# Substitutions in an antibody against a 4Fe-4S binding protein

The target was a 4Fe-4S binding protein: MASAGFDKEFSLKRCEVFVNEEFCKGCGICVHFCPREAIVLSEDFNSKGVNVPVPAHMEKCTGCRLCELYCPDFAIAVQEVT

The starting antibody Fv, with heavy (H:) and light (L:) chains each numbered sequentially, was: VH: QVQLQQSRAELARPGASVKMSCKASGYDFTGYNMQWVKQRPGQALEWIGYIVPANGNIKNNQKFKDKATLTADKSSSTAYMQLSSLTSDDSAVYYCARNKRGDWYWGQGTTLTVSS VL: DIVLTQSPAILSVTPGDSVSLSCRASQSISSYLHWYQQRSHESPRLLITYATSLKSGIPSRFSGNGSGTDFTLNINSVETEDFGMYFCQQSRSQPKTFGGGTKLEIK

Here is the predicted structure of the unmutated complex.
């Protein structure tokens, strides 16, 4: 258990995707352009009445940052996790 | 920690109405929608609908459109569901659940028994 | 409405066995499939969201796979606290729908 966790920690770079729901307008551009399908659109409205991206399959994310680059509202960010 | 405290069990007669509550704590009540689900023994769970407490917007399962009325009170962080024109088919456990982008946190349920 | 068919209806196992529970959708729901556990007299508890993503705090013996119409919940080495009902739920189309459940019971 512990050694497997250490192996993963030492050998892997992972990314997390953060969504600022205050900025997001629900355009879906980030979902459309994610080449790995790591992000899906939420199916219910949020407090702003829009469908926001969900980083549902982060094991697929390569850290390419296309979602961050293409977001017209600066509502999504990619962070490398150690 | 997130807590959804639902109102106590209800006993009602056919034709009556009941209003159940779901009091939220441990998170921003207006930040996420509140789901309602019906569970009868021996049957699949049924989605009733959700309310967005921030603005009162509702999405209903069409099956429950005339049965269930969803409301929310932001000042008390409480969601409500009113069931009308009760029949024995309305006897069930009813759950509220906060939906945070697919992460549902469920209340403990309110049992409704409708008997003549 | 999208129908979710779970099989088997009842699965009788001994603690330590590994099992797979099936959920089949009547049309594609992409990855919008979620798995819940419900122990006797308790509310449902989310295990897996979006077909494959293990919820924080859920033991790693649980895993999910599938996309489209065919989905599986796996439990490696069943423990005594795992007995109870398991439901799948789809969120792709309204109305949201649930499967009829699989009862995992001790042999």
């Amino acid at each position: 258990m512990a050694s497997a966790g250490f192996d993963k920690e030492f050998s892997l770079k992972r990314c997390e995707v953060f969504v600022n729901e205050e900025f997001c307008k629900g355009c879906g551009i980030c979902v459309h352009f994610c080449p790995r399908e790591a992000i899906v659109l939420s199916e219910d409205f949020n407090s702003k009445g829009v469908n926001v991206p969900v980083p549902a399959h982060m094991e697929k994310c390569t850290g390419c940052r296309l979602c961050e680059l293409y977001c017209p509202d600066f509502a999504i960010a990619v962070q490398e996790v150690t | 920690q997130v807590q959804l405290q639902q109102s106590r069990a209800e006993l009602a007669r056919p034709g009556a109405s009941v209003k159940m509550s779901c009091k939220a704590s441990g998170y921003d009540f207006t930040g996420y929608n509140m789901q309602w689900v019906k569970q009868r023994p021996g049957q699949a769970l049924e989605w009733i609908g959700y309310i967005v407490p921030a603005n009162g917007n509702i999405k209903n399962n069409q099956k429950f459109k005339d049965k269930a009325t969803l409301t929310a009170d932001k000042s008390s962080s409480t969601a409500y569901m009113q069931l009308s024109s009760l029949t024995s088919d309305d006897s069930a456990v009813y759950y509220c659940a906060r939906n945070k982008r697919g992460d549902w946190y469920w209340g403990q349920g309110t049992t409704l028994t409708v008997s003549s | 409405d999208i129908v979710l068919t779970q099989s088997p209806a009842i699965l009788s196992v001994t603690p330590g066995d590994s099992v797979s529970l099936s959920c089949r959708a009547s049309q594609s729901i992409s990855s919008y499939l979620h798995w819940y556990q419900q122990r006797s007299h308790e509310s449902p508890r989310l295990l897996i969201t979006y077909a494959t993503s293990l919820k924080s705090g859920i033991p790693s013996r649980f895993s999910g796979n599938g996309s489209g119409t065919d989905f599986t919940l796996n439990i490696n080495s069943v423990e005594t606290e795992d007995f109870g009902m398991y439901f799948c739920q789809q969120s792709r189309s309204q109305p949201k729908t649930f499967g009829g459940g699989t009862k995992l019971e001790i042999k």

All structures, and every verdict on binding, were computed rather than measured.

## Design 1

The first design put alanine in place of H:Asn33 and serine in place of H:Tyr50. Both original residues hydrogen-bonded to the backbone of target Phe45, and the tyrosine also rested against target Asp44.

Predicted affinity decreased relative to the starting antibody, which remained the baseline. Both hydrogen bonds disappeared, probably because the shorter side chains could not supply a donor there.

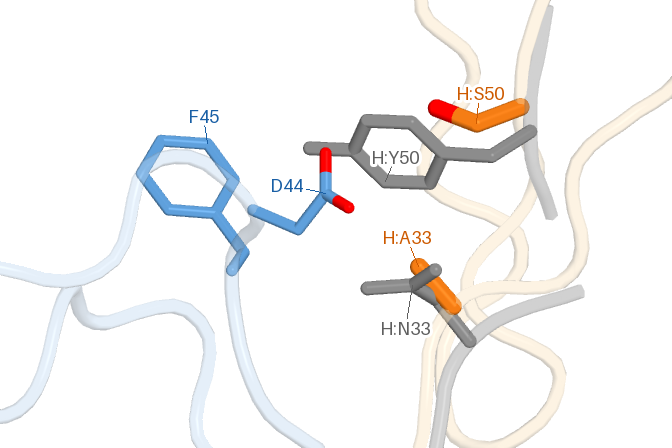
Alanine in place of H:Asn33 and serine in place of H:Tyr50 near Asp44 and Phe45, with old side chains gray, new ones orange and target residues blue. These views use one predicted model apiece and draw its polar contacts as dashes; some don't hold up in repeat predictions, and the text doesn't count them.

## Design 2

Asparagine went in place of H:Thr30, which grazed target Ser47, and histidine in place of H:Tyr50, which contacted target Asp44 and Phe45.

The pair was predicted to diminish binding. Histidine still met Asp44 but missed the Phe45 backbone, and H:Gln35 lost its hydrogen bond to Asp44. The smaller ring may have been an incomplete substitute, though neither substitution was isolated.

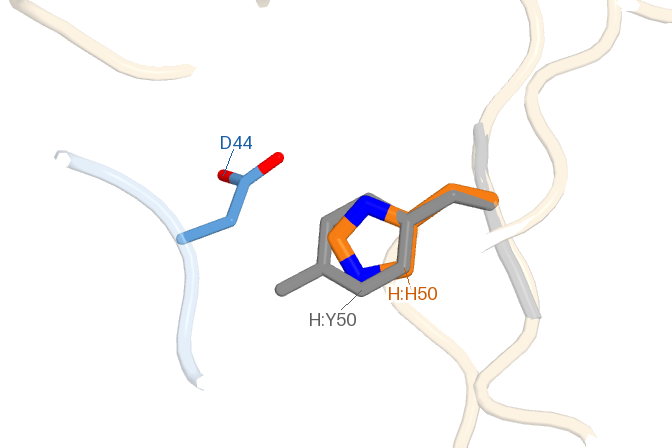
Histidine in place of H:Tyr50 near target Asp44, with the old binder overlaid on the new pose.

## Design 3

Lysine in place of H:Tyr50 changed only that partner of target Asp44 and Phe45.

Predicted affinity decreased sharply. Lysine formed a salt bridge with Asp44, but the backbone hydrogen bond vanished, as did the packing of H:Lys59 against Phe45. A complementary charge apparently could not replace tyrosine's shape and hydroxyl group.

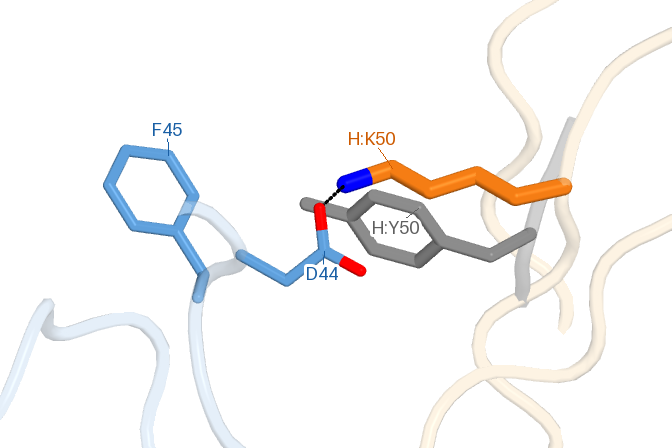
Lysine in place of H:Tyr50, beside target Asp44 and Phe45.

## Design 4

This design had phenylalanine in place of L:Ser31, which brushed target Val40 and His57, and valine in place of L:Tyr50. The tyrosine lay against target Val40, Glu43, Val54 and Ala56, and hydrogen-bonded to Glu43.

Predicted affinity was much lower. The complex could not be modelled reliably, so the contacts offered no explanation.

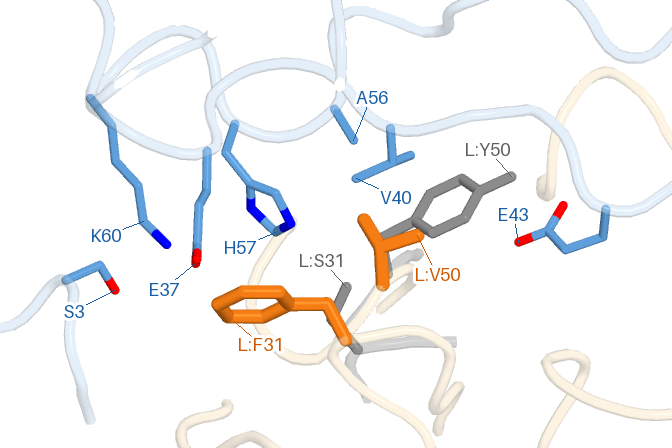
Valine in place of L:Tyr50 and phenylalanine in place of L:Ser31, with target residues including Val40, Glu43 and His57.

## Design 5

Glutamate was tried in place of L:Ser53, which hydrogen-bonded to the backbone of target Ala56.

The substitution was predicted to diminish binding. Glutamate only skimmed target Pro55 and Ala56. Serine's short hydroxyl group probably suited that backbone better than a longer carboxylate, which cannot donate a hydrogen bond.

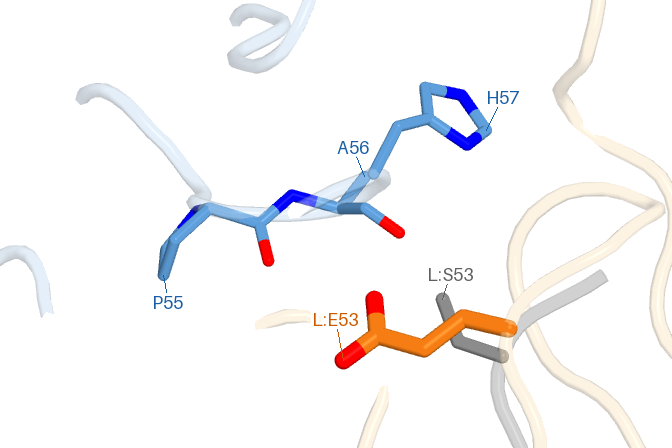
Glutamate in place of L:Ser53, near target Pro55, Ala56 and His57.

## Design 6

Tyrosine stood in place of H:Asn33, a hydrogen-bond partner of the target's Phe45 backbone.

A large decrease in predicted affinity followed. No dependable binding arrangement emerged, leaving crowding by the bulky ring as only a conjecture.

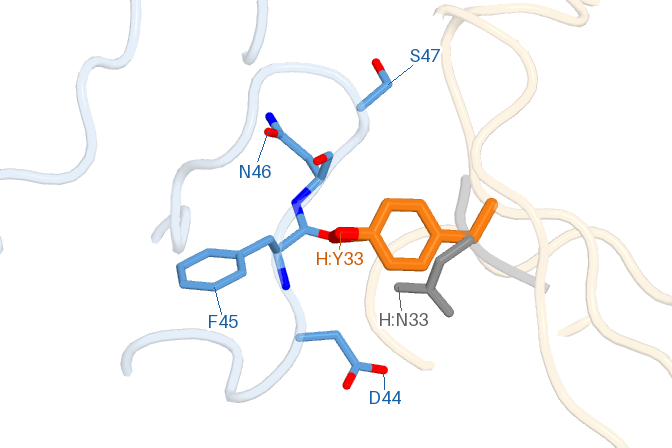
Tyrosine in place of H:Asn33, with target Asp44 through Ser47.

## Design 7

Here tyrosine in place of H:Arg101 accompanied alanine in place of L:Ser31. The arginine formed a salt bridge with target Glu21 and contacted target Val52 and Val54; the serine grazed target Val40 and His57.

Predicted affinity was essentially unchanged, and the baseline was kept. Tyrosine hydrogen-bonded to Glu21 and lay against target Ser42 and both valines, while alanine made no lasting contact. H:Lys100 picked up a salt bridge to Glu21, perhaps offsetting the lost one.

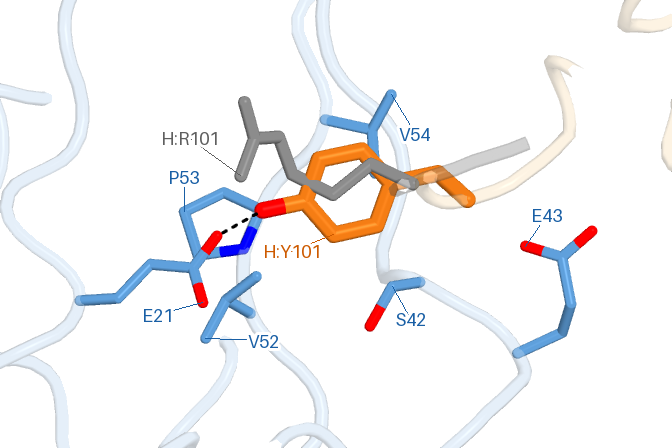
Tyrosine in place of H:Arg101, among target residues including Glu21, Ser42, Val52 and Val54.

## Design 8

Asparagine was put in place of L:Lys96, which formed a salt bridge with target Asp44.

This was predicted to diminish binding greatly. Asparagine had no stable contact with the target, and H:Tyr50 lost its hydrogen bond to target Phe45. The acidic Asp44 seemed to need lysine's reach and positive charge.

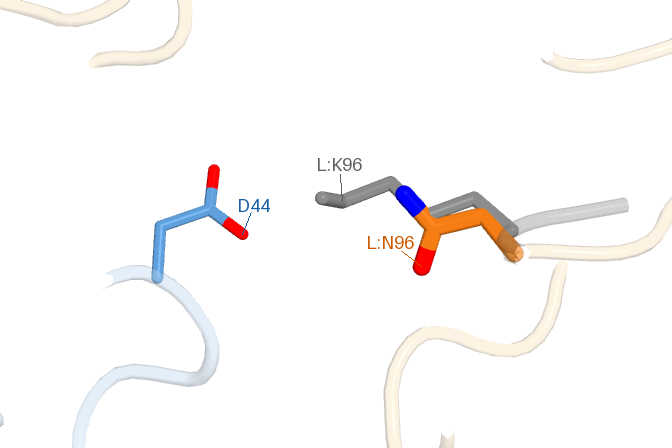
Asparagine in place of L:Lys96, near target Asp44.

## Design 9

Valine in place of L:Lys96 exchanged the same partner of target Asp44 for a small hydrophobic residue.

Predicted affinity was far lower. No trustworthy structure resulted, but similar outcomes with polar and nonpolar replacements pointed to the missing salt bridge.

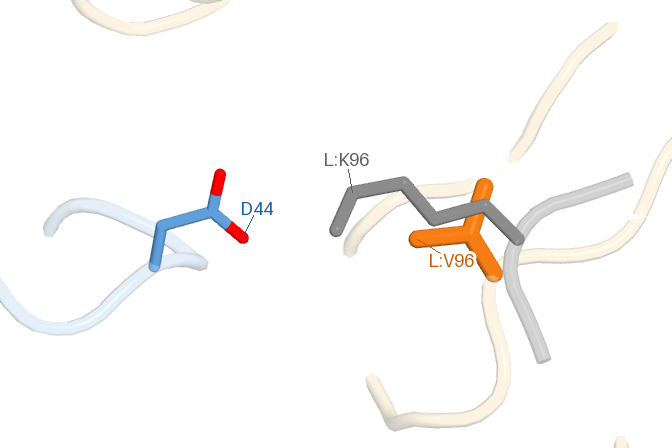
Valine in place of L:Lys96, with target Asp44.

## Design 10

Arginine was tried in place of H:Lys100, which had no persistent contact with the target.

Predicted affinity increased, and this design became the baseline. Arginine formed a salt bridge with target Glu21, plausibly because its broad guanidinium group reached the carboxylate more readily. Elsewhere, H:Val52 gained contact with target Ser47 and L:Tyr50 with target His57, while H:Asn99 lost its hydrogen bond to target Asp44.

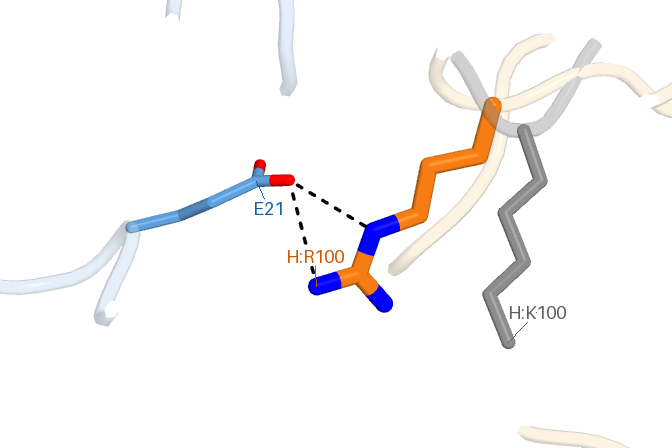
Arginine in place of H:Lys100, beside target Glu21.

## Design 11

Phenylalanine in place of L:Ser53 was combined with asparagine in place of L:Lys96. The serine had hydrogen-bonded to target Ala56, and the lysine had paired with target Asp44.

Predicted affinity decreased steeply, and the antibody's placement was uncertain. The asparagine had already been costly alone, so phenylalanine's share could not be judged.

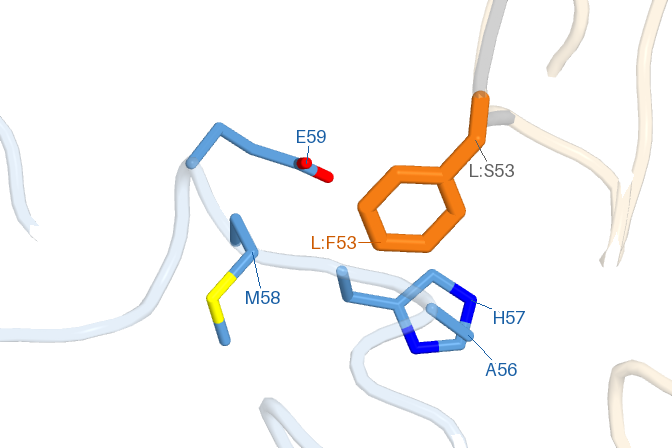
Phenylalanine in place of L:Ser53, overlaid on the earlier design's pose near target Ala56 through Glu59.

## Design 12

Aspartate went in place of H:Thr30, which lightly touched target Ser47, and glutamate in place of L:Ser53, which bonded to the target's Ala56 backbone.

Together they were predicted to diminish binding severely. Glutamate probably contributed, as in design 5, but without a reliable structure the larger drop went unexplained.

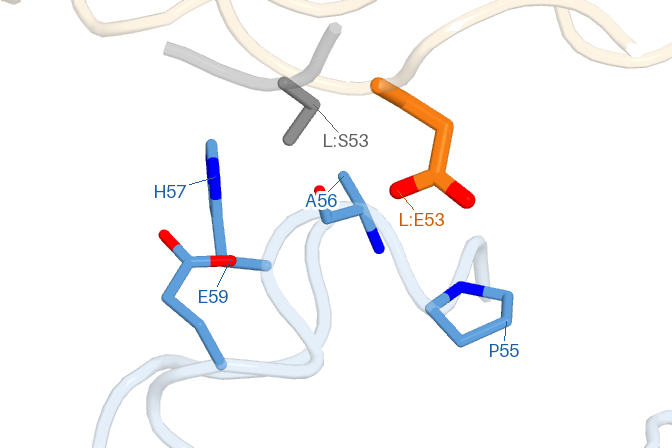
Glutamate in place of L:Ser53, with target Pro55, Ala56, His57 and Glu59.

## Design 13

This design carried serine in place of H:Gly31, which had no regular target contact, and serine in place of H:Asn99, which by now only grazed target Asp44.

Predicted affinity was higher, and both substitutions joined the baseline. The contacts stayed the same, revealing neither the reason nor which serine mattered.

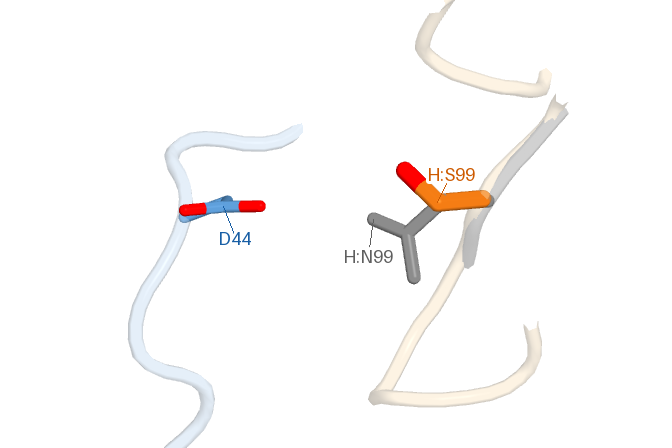
Serine in place of H:Asn99, near target Asp44.

## Design 14

Isoleucine in place of H:Val52 came with glycine in place of L:Ser91. The valine only brushed target Phe45, Asn46 and Ser47, whereas the serine sat against target Glu43 and hydrogen-bonded to it.

The combination was predicted to boost binding and became the baseline. Isoleucine packed against Phe45. Glycine scarcely touched Glu43, and L:Tyr50 let go of that residue, but L:His34 now contacted it and L:Lys96 formed a salt bridge with it. The added hydrophobic contact, the rearrangement around Glu43, or both could have been responsible.

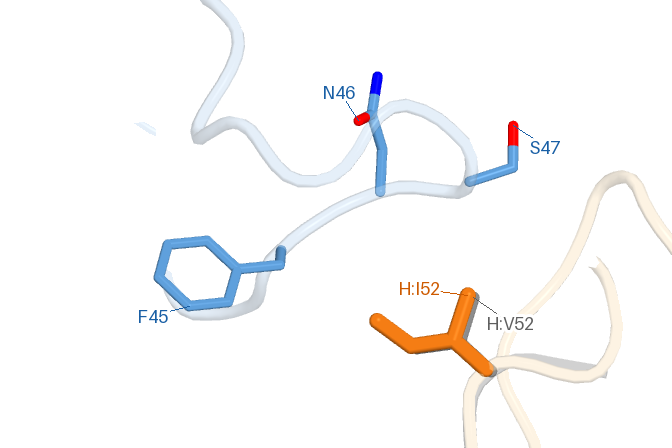
Isoleucine in place of H:Val52, beside target Phe45, Asn46 and Ser47.

## Design 15

Leucine was put in place of H:Lys59, which leaned on target Phe45, and phenylalanine in place of L:Thr52, which skimmed target His57 and Glu59.

Predicted affinity decreased. Phenylalanine settled against target His57, Glu59 and Lys60, but leucine lost hold of Phe45, and the bridge from L:Lys96 to target Glu43 disappeared. Those losses apparently outweighed the new packing.

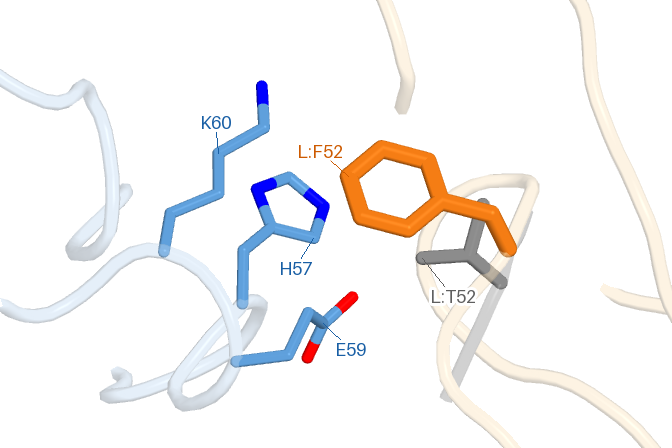
Phenylalanine in place of L:Thr52, near target His57, Glu59 and Lys60.

## Design 16

Proline stood in place of H:Arg100, the salt-bridge partner of target Glu21, and histidine in place of L:Tyr32. The tyrosine contacted target Val40 and Glu43 and hydrogen-bonded to the target's Leu41 backbone.

Predicted affinity was lower. Histidine kept the packing but bonded to Glu43 instead. Proline made no lasting contact, and neighboring H:Arg101 lost its grip on target Val19. Lost charge, altered loop shape or the exchanged hydrogen bond could each have contributed.

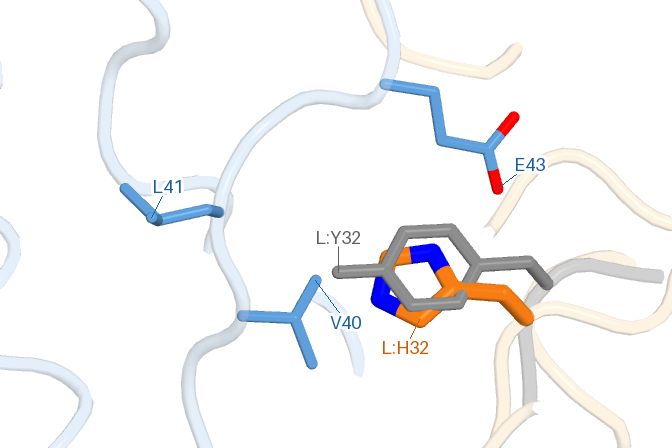
Histidine in place of L:Tyr32, beside target Val40, Leu41 and Glu43.

## Design 17

Valine went in place of H:Tyr50, which engaged target Asp44 and Phe45, and histidine in place of L:Gly91, which grazed target Glu43.

The pair was predicted to diminish binding. Histidine hydrogen-bonded to Glu43, but valine had no stable target contact, and both H:Ile52 and H:Lys59 came away from Phe45. As with earlier replacements of this tyrosine, a looser hold on Phe45 was a likely cause.

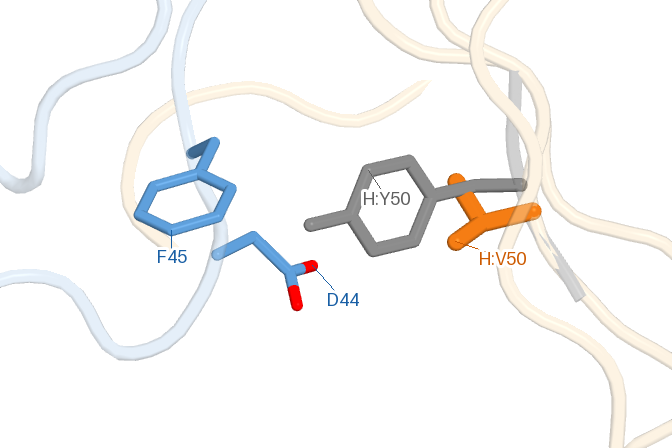
Valine in place of H:Tyr50, near target Asp44 and Phe45.

## What the predictions favored

Design 14 was the best overall, with a far higher predicted affinity than the starting antibody. It carried the substituted residues H:Ser31, H:Ile52, H:Ser99, H:Arg100 and L:Gly91.

Its sequence was: VH: QVQLQQSRAELARPGASVKMSCKASGYDFTSYNMQWVKQRPGQALEWIGYIIPANGNIKNNQKFKDKATLTADKSSSTAYMQLSSLTSDDSAVYYCARSRRGDWYWGQGTTLTVSS VL: DIVLTQSPAILSVTPGDSVSLSCRASQSISSYLHWYQQRSHESPRLLITYATSLKSGIPSRFSGNGSGTDFTLNINSVETEDFGMYFCQQGRSQPKTFGGGTKLEIK

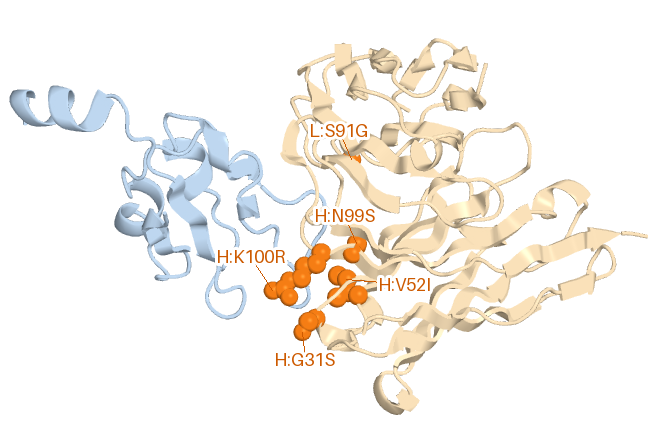
The whole final complex, with the target pale blue, the binder pale orange and side chains that differ from the start as orange spheres.

The predictions favored long, positive side chains at particular sites facing the target's acids: L:Lys96 for Glu43 and Asp44, and H:Arg100 and H:Arg101 for Glu21. Tyrosine in place of H:Arg101 was tolerated in one paired design.

They also favored hydrogen bonds to the target's backbone, from H:Asn33 and H:Tyr50 to Phe45, from the small L:Ser53 to Ala56 and, less certainly, from L:Tyr32 to Leu41. Packing came from H:Ile52 and H:Lys59 against target Phe45, and from the L:Tyr50 ring against target Val40, Val54, Ala56 and His57. H:Ser31 with H:Ser99, and H:Ile52 with L:Gly91, were supported only as pairs.

The predictions argued against replacing H:Tyr50, removing the charge of L:Lys96, or putting a bulky ring in place of H:Asn33 or glutamate in place of L:Ser53. Where designs gave up the hold on target Phe45, new contacts did not make up the loss in predicted affinity.